# Shaping a minibinder against RnfH

A tyrosine sits in a loop of the protein RnfH from Coxiella burnetii, offering its broad aromatic ring as a surface to pack against. Around it lie an asparagine, a leucine, a methionine and several charged side chains. This mixed patch is the target for a 63-residue minibinder.

The target sequence: MISIIIAYATPEKQVEIPLTVEESCTLVVAVKRSGILQQFPEINLSQAIVGIHNKRTALDAGLRDGDRIEIYRPLTMDPKQARLLRAKRGKIRRMVRGEAG

The starting binder: PLNPLFRDAASQLRRAIRESDLSEAKVRNLMRRLRAFERRVENGGSLAINQAEFEKAIKDAMQ

Co-folded model of the target and the binder:
């Protein structure tokens, strides 16, 4: 039996689930047994990037005692966030009041 | 060794911030926070947690 941790993080919530599994357990099996997919239904494991100790790892990879498995979210700059950054620049010209704080 | 997962995300975020019309002071503050997160990951910190903090830093800058 080996002890591992399965982790997932969003800006709102961060979860680490300790799990004890057989030495033959693969990464994908450990993730499914942890219950994390039920806690975060937005995780699509077939499209997810996963890693051990910050290194991208295959779903069928084996595990070692002390491994920390992380499920990564796709990260891109949202086009709406980029446009909102531009809109905040323009607000200063509309507000004639010059309040800086 | 370098962490290619973090490198790709950091590159994309950096480009989007520089393409924005944010003030130079805000751009510099965001870049400073990105460098701090990169250092944490390079020193063995959680990539997942630091990625989530990237997203929070963007939200904070937009407020």

Every structure and binding effect here is computed rather than measured. The tyrosine is target Tyr72, and at the start it meets Leu5 from the binder's first helix, along with Leu47 and Ala48 from its third.

In each round, a script mutates the reference, meaning the best design so far, and the variant is ranked against it. Mutations are always in the binder, and RnfH residues are labelled as the target's.

## Round 1: Leu5→Ala + Ala16→Ile + Asp21→Gly

In the first helix, Leu5 rests against target Ile49, Arg56 and Tyr72, and Ala16 against target Met77. Asp21, in the following loop, grazes target Arg89.

Predicted affinity after these mutations is reduced, so the start remains the reference. The variant has no reliable pose from which to read contacts. One plausible cause is that alanine is too short to fill the space beside the target's tyrosine.

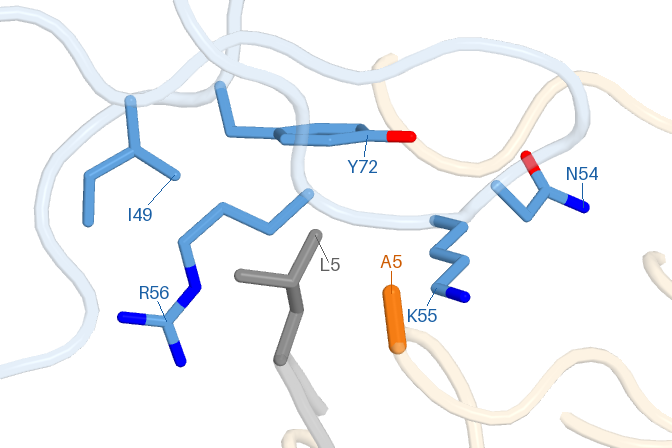
Leu5→Ala near target Ile49, Arg56 and Tyr72, with the old side chain in gray, the new one in orange and target residues in blue. The close-ups each come from a single predicted structure, whose polar contacts are dashed; some don't hold up in repeat predictions, and the text doesn't count them.

## Round 2: Leu13→Phe + Ala16→Ile + Asp21→Gly

The same changes at Ala16 and Asp21 now accompany one at Leu13, a first-helix residue that only brushes target Met77.

Following these mutations, the binder is expected to bind more tightly, and it becomes the reference. In a shifted pose, Phe13 meets target Leu75, Ile16 covers target Met77 and Asp78, and the Gly21 backbone hydrogen-bonds to target Arg86. Extra nonpolar contact may help. The comparison also casts suspicion on Leu5→Ala in round 1.

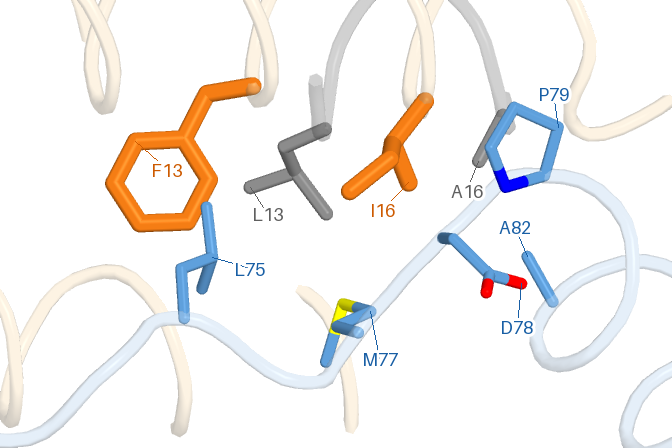
Ala16→Ile and Leu13→Phe beside target Leu75, Met77 and Asp78.

## Round 3: Gly45→Glu + Lys59→Leu

Gly45, in a loop, makes a backbone hydrogen bond to target Asn54. Lys59, in the third helix, lies against target Met77.

With both mutations in place, the binder slightly outperforms the reference in the prediction and replaces it. Glu45 keeps the backbone bond, while Leu59 touches target Pro11 as well as Met77. Leucine probably suits these nonpolar neighbours better than a charged lysine does, though its effect is not isolated.

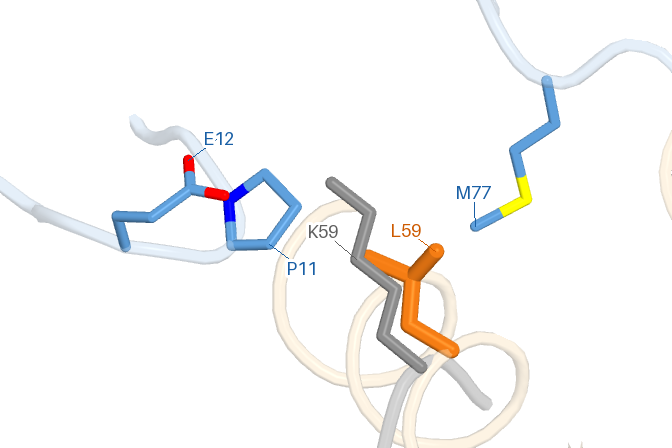
Lys59→Leu with target Pro11, Glu12 and Met77.

## Round 4: Leu5→Asp + Phe13→Tyr

In the reference, Leu5 contacts target Ile49 and Tyr72, and Phe13 leans on target Leu75.

Computed affinity after this pair is reduced, and neither is kept. Tyr13 still reaches target Leu75, but Asp5 trades both of leucine's partners for a salt bridge with target Arg56. A charge pair may be poor compensation for leaving a hydrophobic surface uncovered.

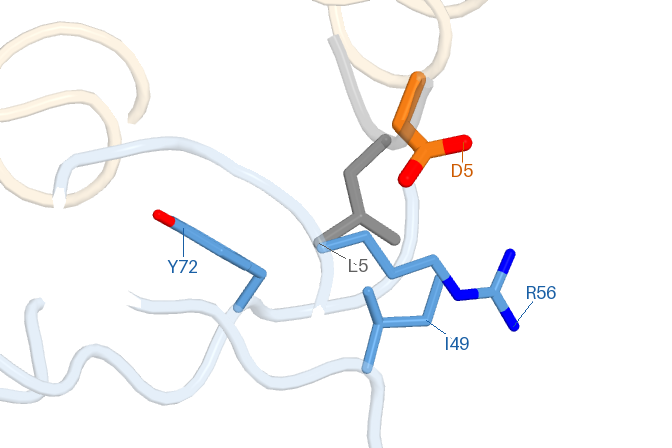
Leu5→Asp among target Ile49, Arg56 and Tyr72.

## Round 5: Gln12→Arg + Glu19→Asp

Along the first helix, Gln12 touches target Leu75 and Glu19 touches target Pro79.

Following these swaps, the binder is predicted to bind about as tightly as the reference, which stays. Both new residues keep the old partners, suggesting that these contacts tolerate some change in length or charge.

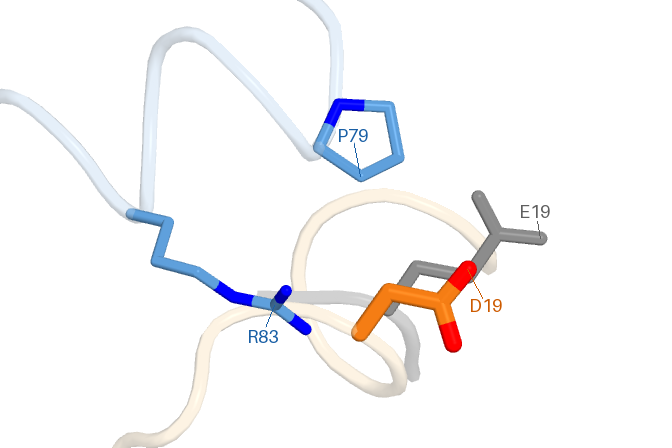
Glu19→Asp near target Pro79 and Arg83.

## Round 6: Gly21→Glu + Ile49→Leu + Glu55→Tyr

Gly21 bonds through its backbone to target Arg86, and binder Ile49 skims the target's strands. Glu55, in the third helix, forms a salt bridge with target Arg73 while lying against target Pro11, Leu75 and Met77.

With this trio in place, the binder is predicted to fall far short of the reference. Leu49 settles on target Gln14 and Glu16, but Glu21 makes no lasting contact. Tyr55 keeps the packing and hydrogen-bonds to the backbone of target Thr76, yet a neutral ring cannot form the salt bridge. That loss may explain part of the drop.

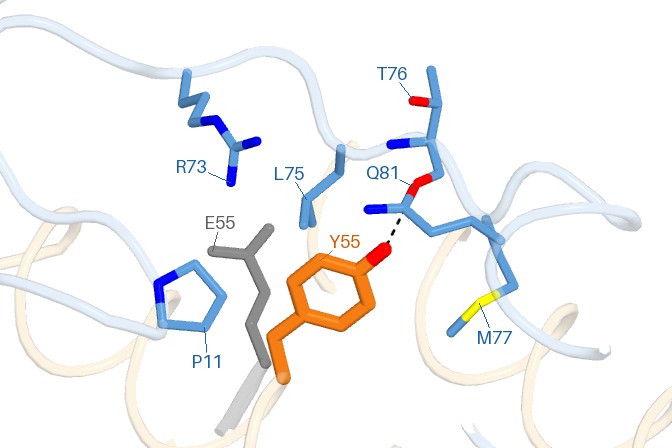
Glu55→Tyr with target Pro11, Arg73, Leu75, Thr76 and Met77.

## Round 7: Ile49→His + Leu59→Tyr + Met62→Gln

All three sit in the third helix. Binder Ile49 lightly touches the target's strands, Leu59 contacts target Pro11 and Met77, and Met62 meets target Ala82.

Modelled affinity after these mutations is reduced, so the reference stands. His49 gains a hydrogen bond to target Gln14, but Tyr59 and Gln62 merely graze target Met77. Looser packing at the end of the helix probably outweighs the new bond.

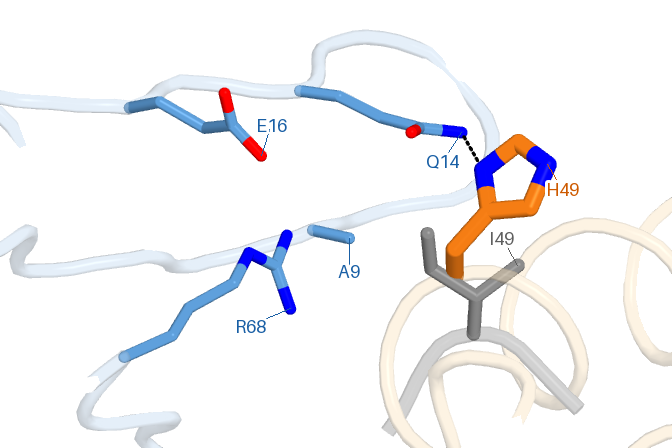
Ile49→His facing target Ala9, Gln14, Glu16 and Arg68.

## Round 8: Asn3→His + Glu45→Thr + Leu59→Val

Loop residues Asn3 and Glu45 both hydrogen-bond to target Asn54, while Leu59 spans target Pro11 and Met77.

Following these changes, the binder is expected to bind far less tightly, and it is set aside. His3 bonds to the backbone of target Asn54 and Lys55, and Thr45 retains its bond. Val59, however, loses target Pro11 and hardly reaches Met77. Valine may be too short here, although the other mutations could share the blame.

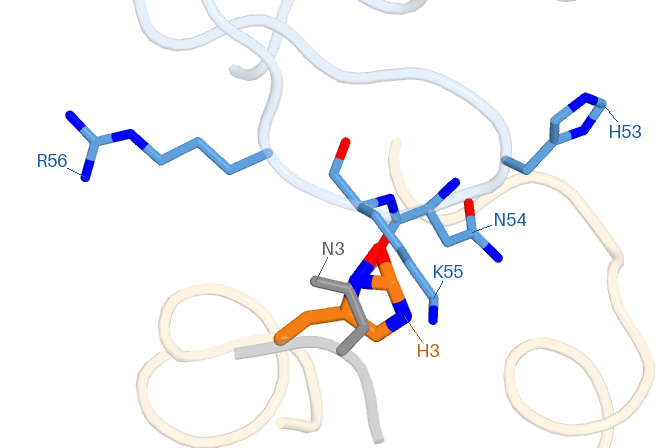
Asn3→His beside target His53, Asn54, Lys55 and Arg56.

## Round 9: Val41→Leu + Ile49→Thr + Gln51→Met

Val41, in the second helix, brushes target Asn54, and binder Ile49 skims the target's strands. Gln51, in the third helix, hydrogen-bonds to the backbone of target Arg73 and rests on target Leu75.

With these mutations in place, the binder underperforms the reference by a wide computed margin. Leu41 and Thr49 make little or no contact, and Met51 lies against target Tyr72. Methionine lacks glutamine's amide, so the missing hydrogen bond is a likely cost.

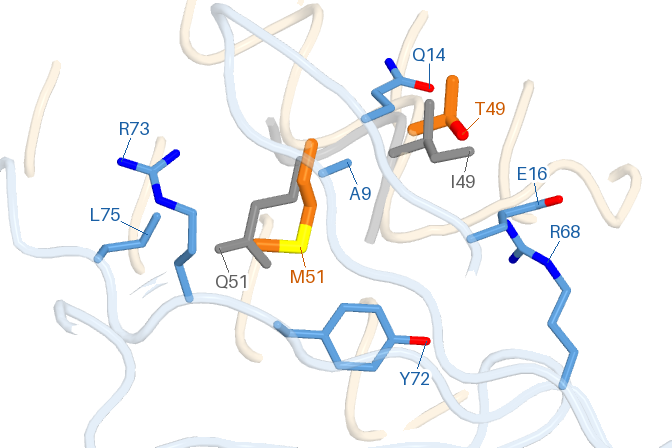
Gln51→Met and Ile49→Thr with target Ala9, Gln14, Tyr72, Arg73 and Leu75.

## Round 10: Ile16→Val

Ile16 sits against target Met77 and Pro79, and valine trims it by one carbon.

Predicted affinity after Ile16→Val is essentially unchanged, and isoleucine stays. Val16 lets go of target Pro79 but holds Met77, which suggests that the proline contact is dispensable at this position.

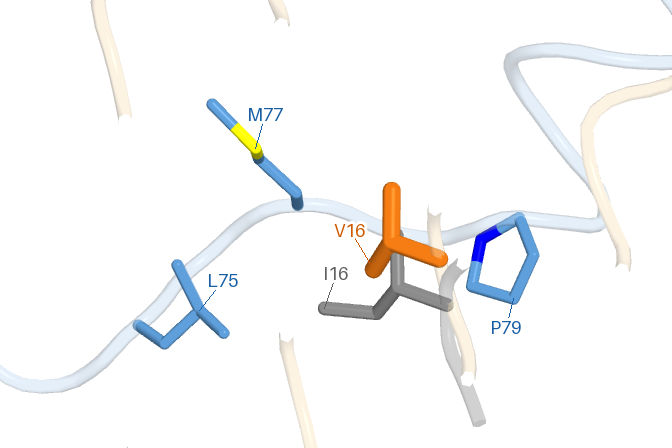
Ile16→Val next to target Leu75, Met77 and Pro79.

## Round 11: Ser20→Tyr

Ser20, in the loop after the first helix, has only glancing contact with target Arg83 and Arg86.

Following Ser20→Tyr, the binder is expected to hold on about as tightly as the reference, so serine remains. The ring lies against both arginines and target Pro79, and hydrogen-bonds to target Arg86. Meanwhile, binder Gly21 and Ala48 lose backbone bonds to the target, so gains and losses may cancel.

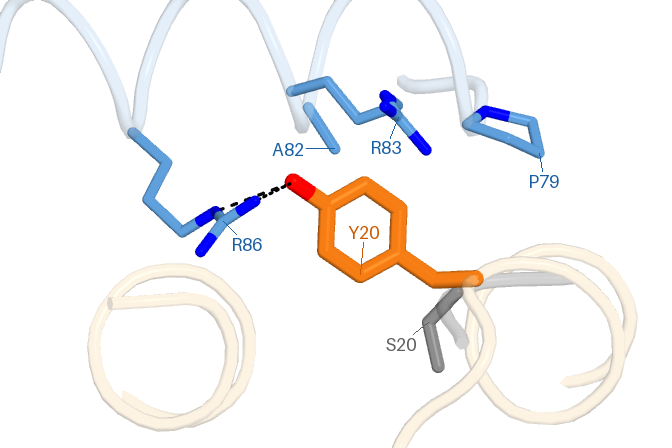
Ser20→Tyr near target Pro79, Arg83 and Arg86, with the old binder laid onto the new pose.

## Round 12: Leu5→Gln + Gly44→His

Leu5 contacts target Ile49 and Tyr72, while loop residue Gly44 just reaches target Asn54.

With this pair in place, the binder roughly matches the reference in the prediction and is not carried forward. His44 remains peripheral. Gln5 stays on target Tyr72 and adds a hydrogen bond to the backbone of target Arg73. Position 5 apparently accepts a polar residue if it is long enough to reach the ring.

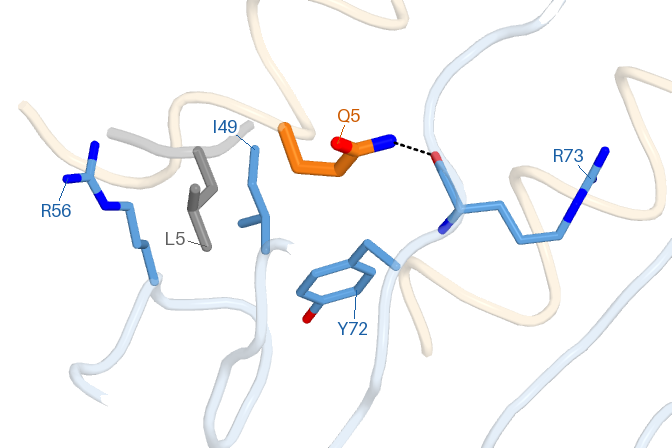
Leu5→Gln with target Ile49, Arg56, Tyr72 and Arg73.

## Round 13: Phe13→Leu + Glu53→Leu + Phe54→Met

Phe13 leans on target Leu75. In the third helix, Glu53 grazes target Gln14, and Phe54 has no consistent contact with the target.

Computed affinity after these mutations is greatly improved, making this the new reference. Leu13, the starting residue, keeps the contact with target Leu75, so no ring seems necessary there. Leu53 rests on target Gln14, binder Gly44 and Ser46 engage target Arg68, and binder Ile49 meets target Ala9. The binder may sit better against the target's strands, but no single mutation can claim the gain.

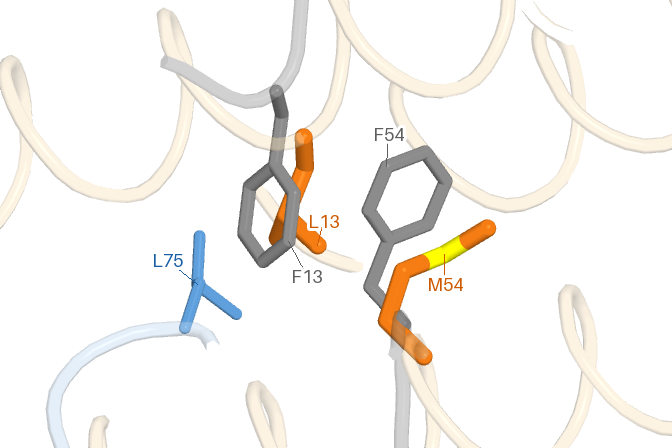
Phe13→Leu and Phe54→Met, shown with target Leu75.

## Round 14: Ala9→Val + Gln51→Trp + Glu55→Tyr

Ala9, in the first helix, brushes target Leu75. Gln51 and Glu55 both rest on that leucine and hold target Arg73, by its backbone and its charge respectively.

Following these mutations, the binder is predicted to bind much less tightly, and the reference holds. The pose shifts: Trp51 meets target Leu75 and Asp78, Tyr55 meets target Pro11 and Leu85, and Val9 remains marginal. Both links to target Arg73 vanish, and binder Gln12, Leu13 and Ile16 lose packing, perhaps displaced by the bulky rings.

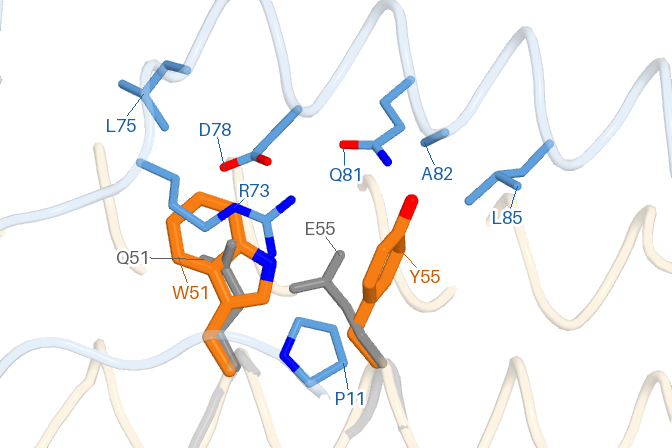
Glu55→Tyr and Gln51→Trp near target Pro11, Arg73, Leu75, Asp78 and Leu85, with the old binder laid onto the new pose.

## Round 15: Gln51→Leu + Gln63→Glu

Gln51 bonds to the backbone of target Arg73 and touches target Leu75. Gln63, the binder's last residue, skims target Arg89 and Arg93.

With both mutations in place, the modelled binder underperforms the reference and is dropped. Glu63 forms salt bridges with target Arg86 and Arg93, while Leu51 loses the hydrogen bond and most of its packing. Charge pairs at a chain end, which is often mobile, probably cannot make up for that.

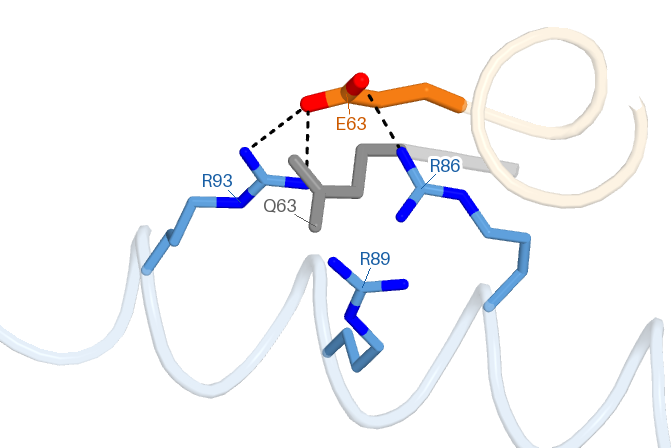
Gln63→Glu with target Arg86, Arg89 and Arg93.

## Round 16: Asn3→Ser + Arg15→Gln

Asn3 hydrogen-bonds to the backbone of target Asn54, and Arg15, in the first helix, grazes target Pro79.

Predicted affinity after this pair is about the same, so the reference stays. Ser3 preserves the bond and Gln15 settles against target Pro79. A small hydroxyl seems able to do the amide's job at position 3.

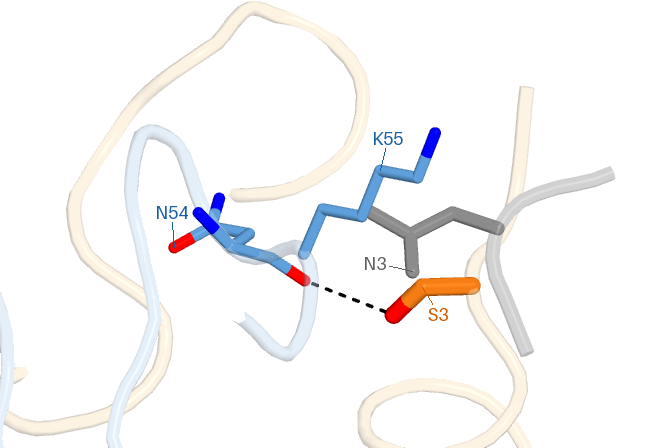
Asn3→Ser beside target Asn54 and Lys55.

## Round 17: Asn3→Thr

Asn3, with its bond to the backbone of target Asn54, now changes alone.

Following Asn3→Thr, the binder is expected to bind slightly more tightly, and it becomes the reference. Thr3 keeps the bond and also nestles against target Asn54 and Lys55. Threonine pairs serine's hydroxyl with a methyl group, which plausibly supplies the extra packing.

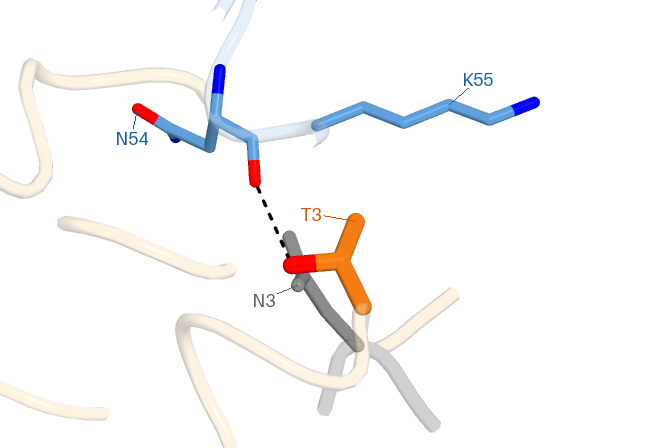
Asn3→Thr beside target Asn54 and Lys55.

## Round 18: Ile16→Asp + Ser46→His + Met62→Glu

Ile16 rests on target Met77. Loop residue Ser46 touches target Arg68 and hydrogen-bonds to target Glu70. Met62 contacts target Ala82, and its backbone bonds to target Arg89.

With these mutations in place, the binder is predicted to trail the reference by a long way. In a shifted pose, Asp16 moves to target Gln81 and Glu62 to target Leu85, while His46 bonds to target Arg68 instead of Glu70. Binder Thr3 also loses its grip. Placing charges at two nonpolar contacts is a likely contributor.

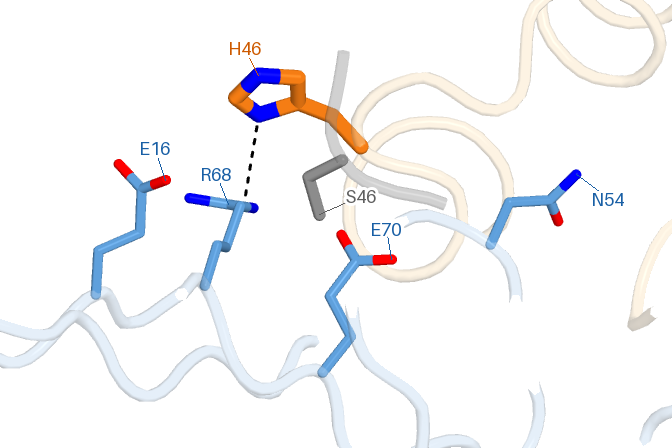
Ser46→His among target Glu16, Asn54, Arg68 and Glu70.

## Round 19: Pro1→Gln + Phe6→Gly

Neither Pro1, at the tip of the chain, nor Phe6, in the first helix, makes sustained contact with the target.

Computed affinity after this pair is improved, and both are kept. The new residues make no lasting contact either, so the interface contacts do not explain the gain.

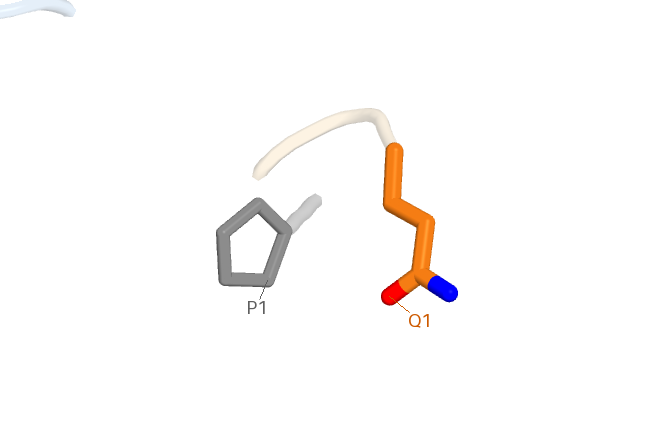
Pro1→Gln, with no target residue close enough to be drawn.

## The best design

The round 19 variant ranks highest, with a confidently modelled interface and far better predicted binding than the start.

Its sequence: QLTPLGRDAASQLRRIIRESGLSEAKVRNLMRRLRAFERRVENGESLAINQALMEKAILDAMQ

Relative to the start, it carries Pro1→Gln + Asn3→Thr + Phe6→Gly + Ala16→Ile + Asp21→Gly + Gly45→Glu + Glu53→Leu + Phe54→Met + Lys59→Leu.

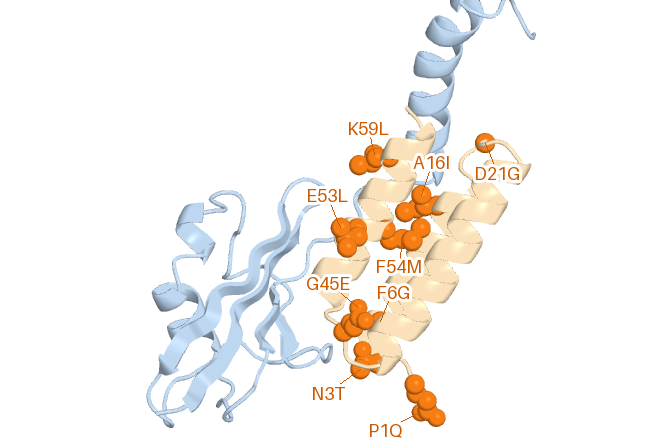
The whole final complex, with the target in pale blue, the binder in pale orange and side chains that differ from the start as orange spheres.

## What RnfH wants from a binder

The predictions favor polar anchors surrounded by moderately sized nonpolar side chains. Binder Gln51 offers an amide to the backbone of target Arg73, and Glu55 pairs with that arginine's charge. Every variant replacing either ranks lower, though always with other mutations present. Binder residues 44 to 48 hold target Asn54, Arg68 and Glu70, largely through backbone hydrogen bonds, with Leu47 and Ala48 lying on target Tyr72.

In the binder's opening stretch, the favored choices are threonine at position 3, a side chain that reaches target Tyr72 at 5 (leucine or glutamine), leucine at 13 for target Leu75, and isoleucine or valine at 16 for target Met77. In the third helix, the best design places leucine at 53 against target Gln14, and at 59 against target Pro11 and Met77.

The predictions disfavor variants with alanine or aspartate at binder position 5, aromatic rings at 51 or 55, valine or tyrosine at 59, or acids at 16 and 62, although these all come from combined mutations. They also caution against trading an established anchor or nonpolar contact for a new salt bridge.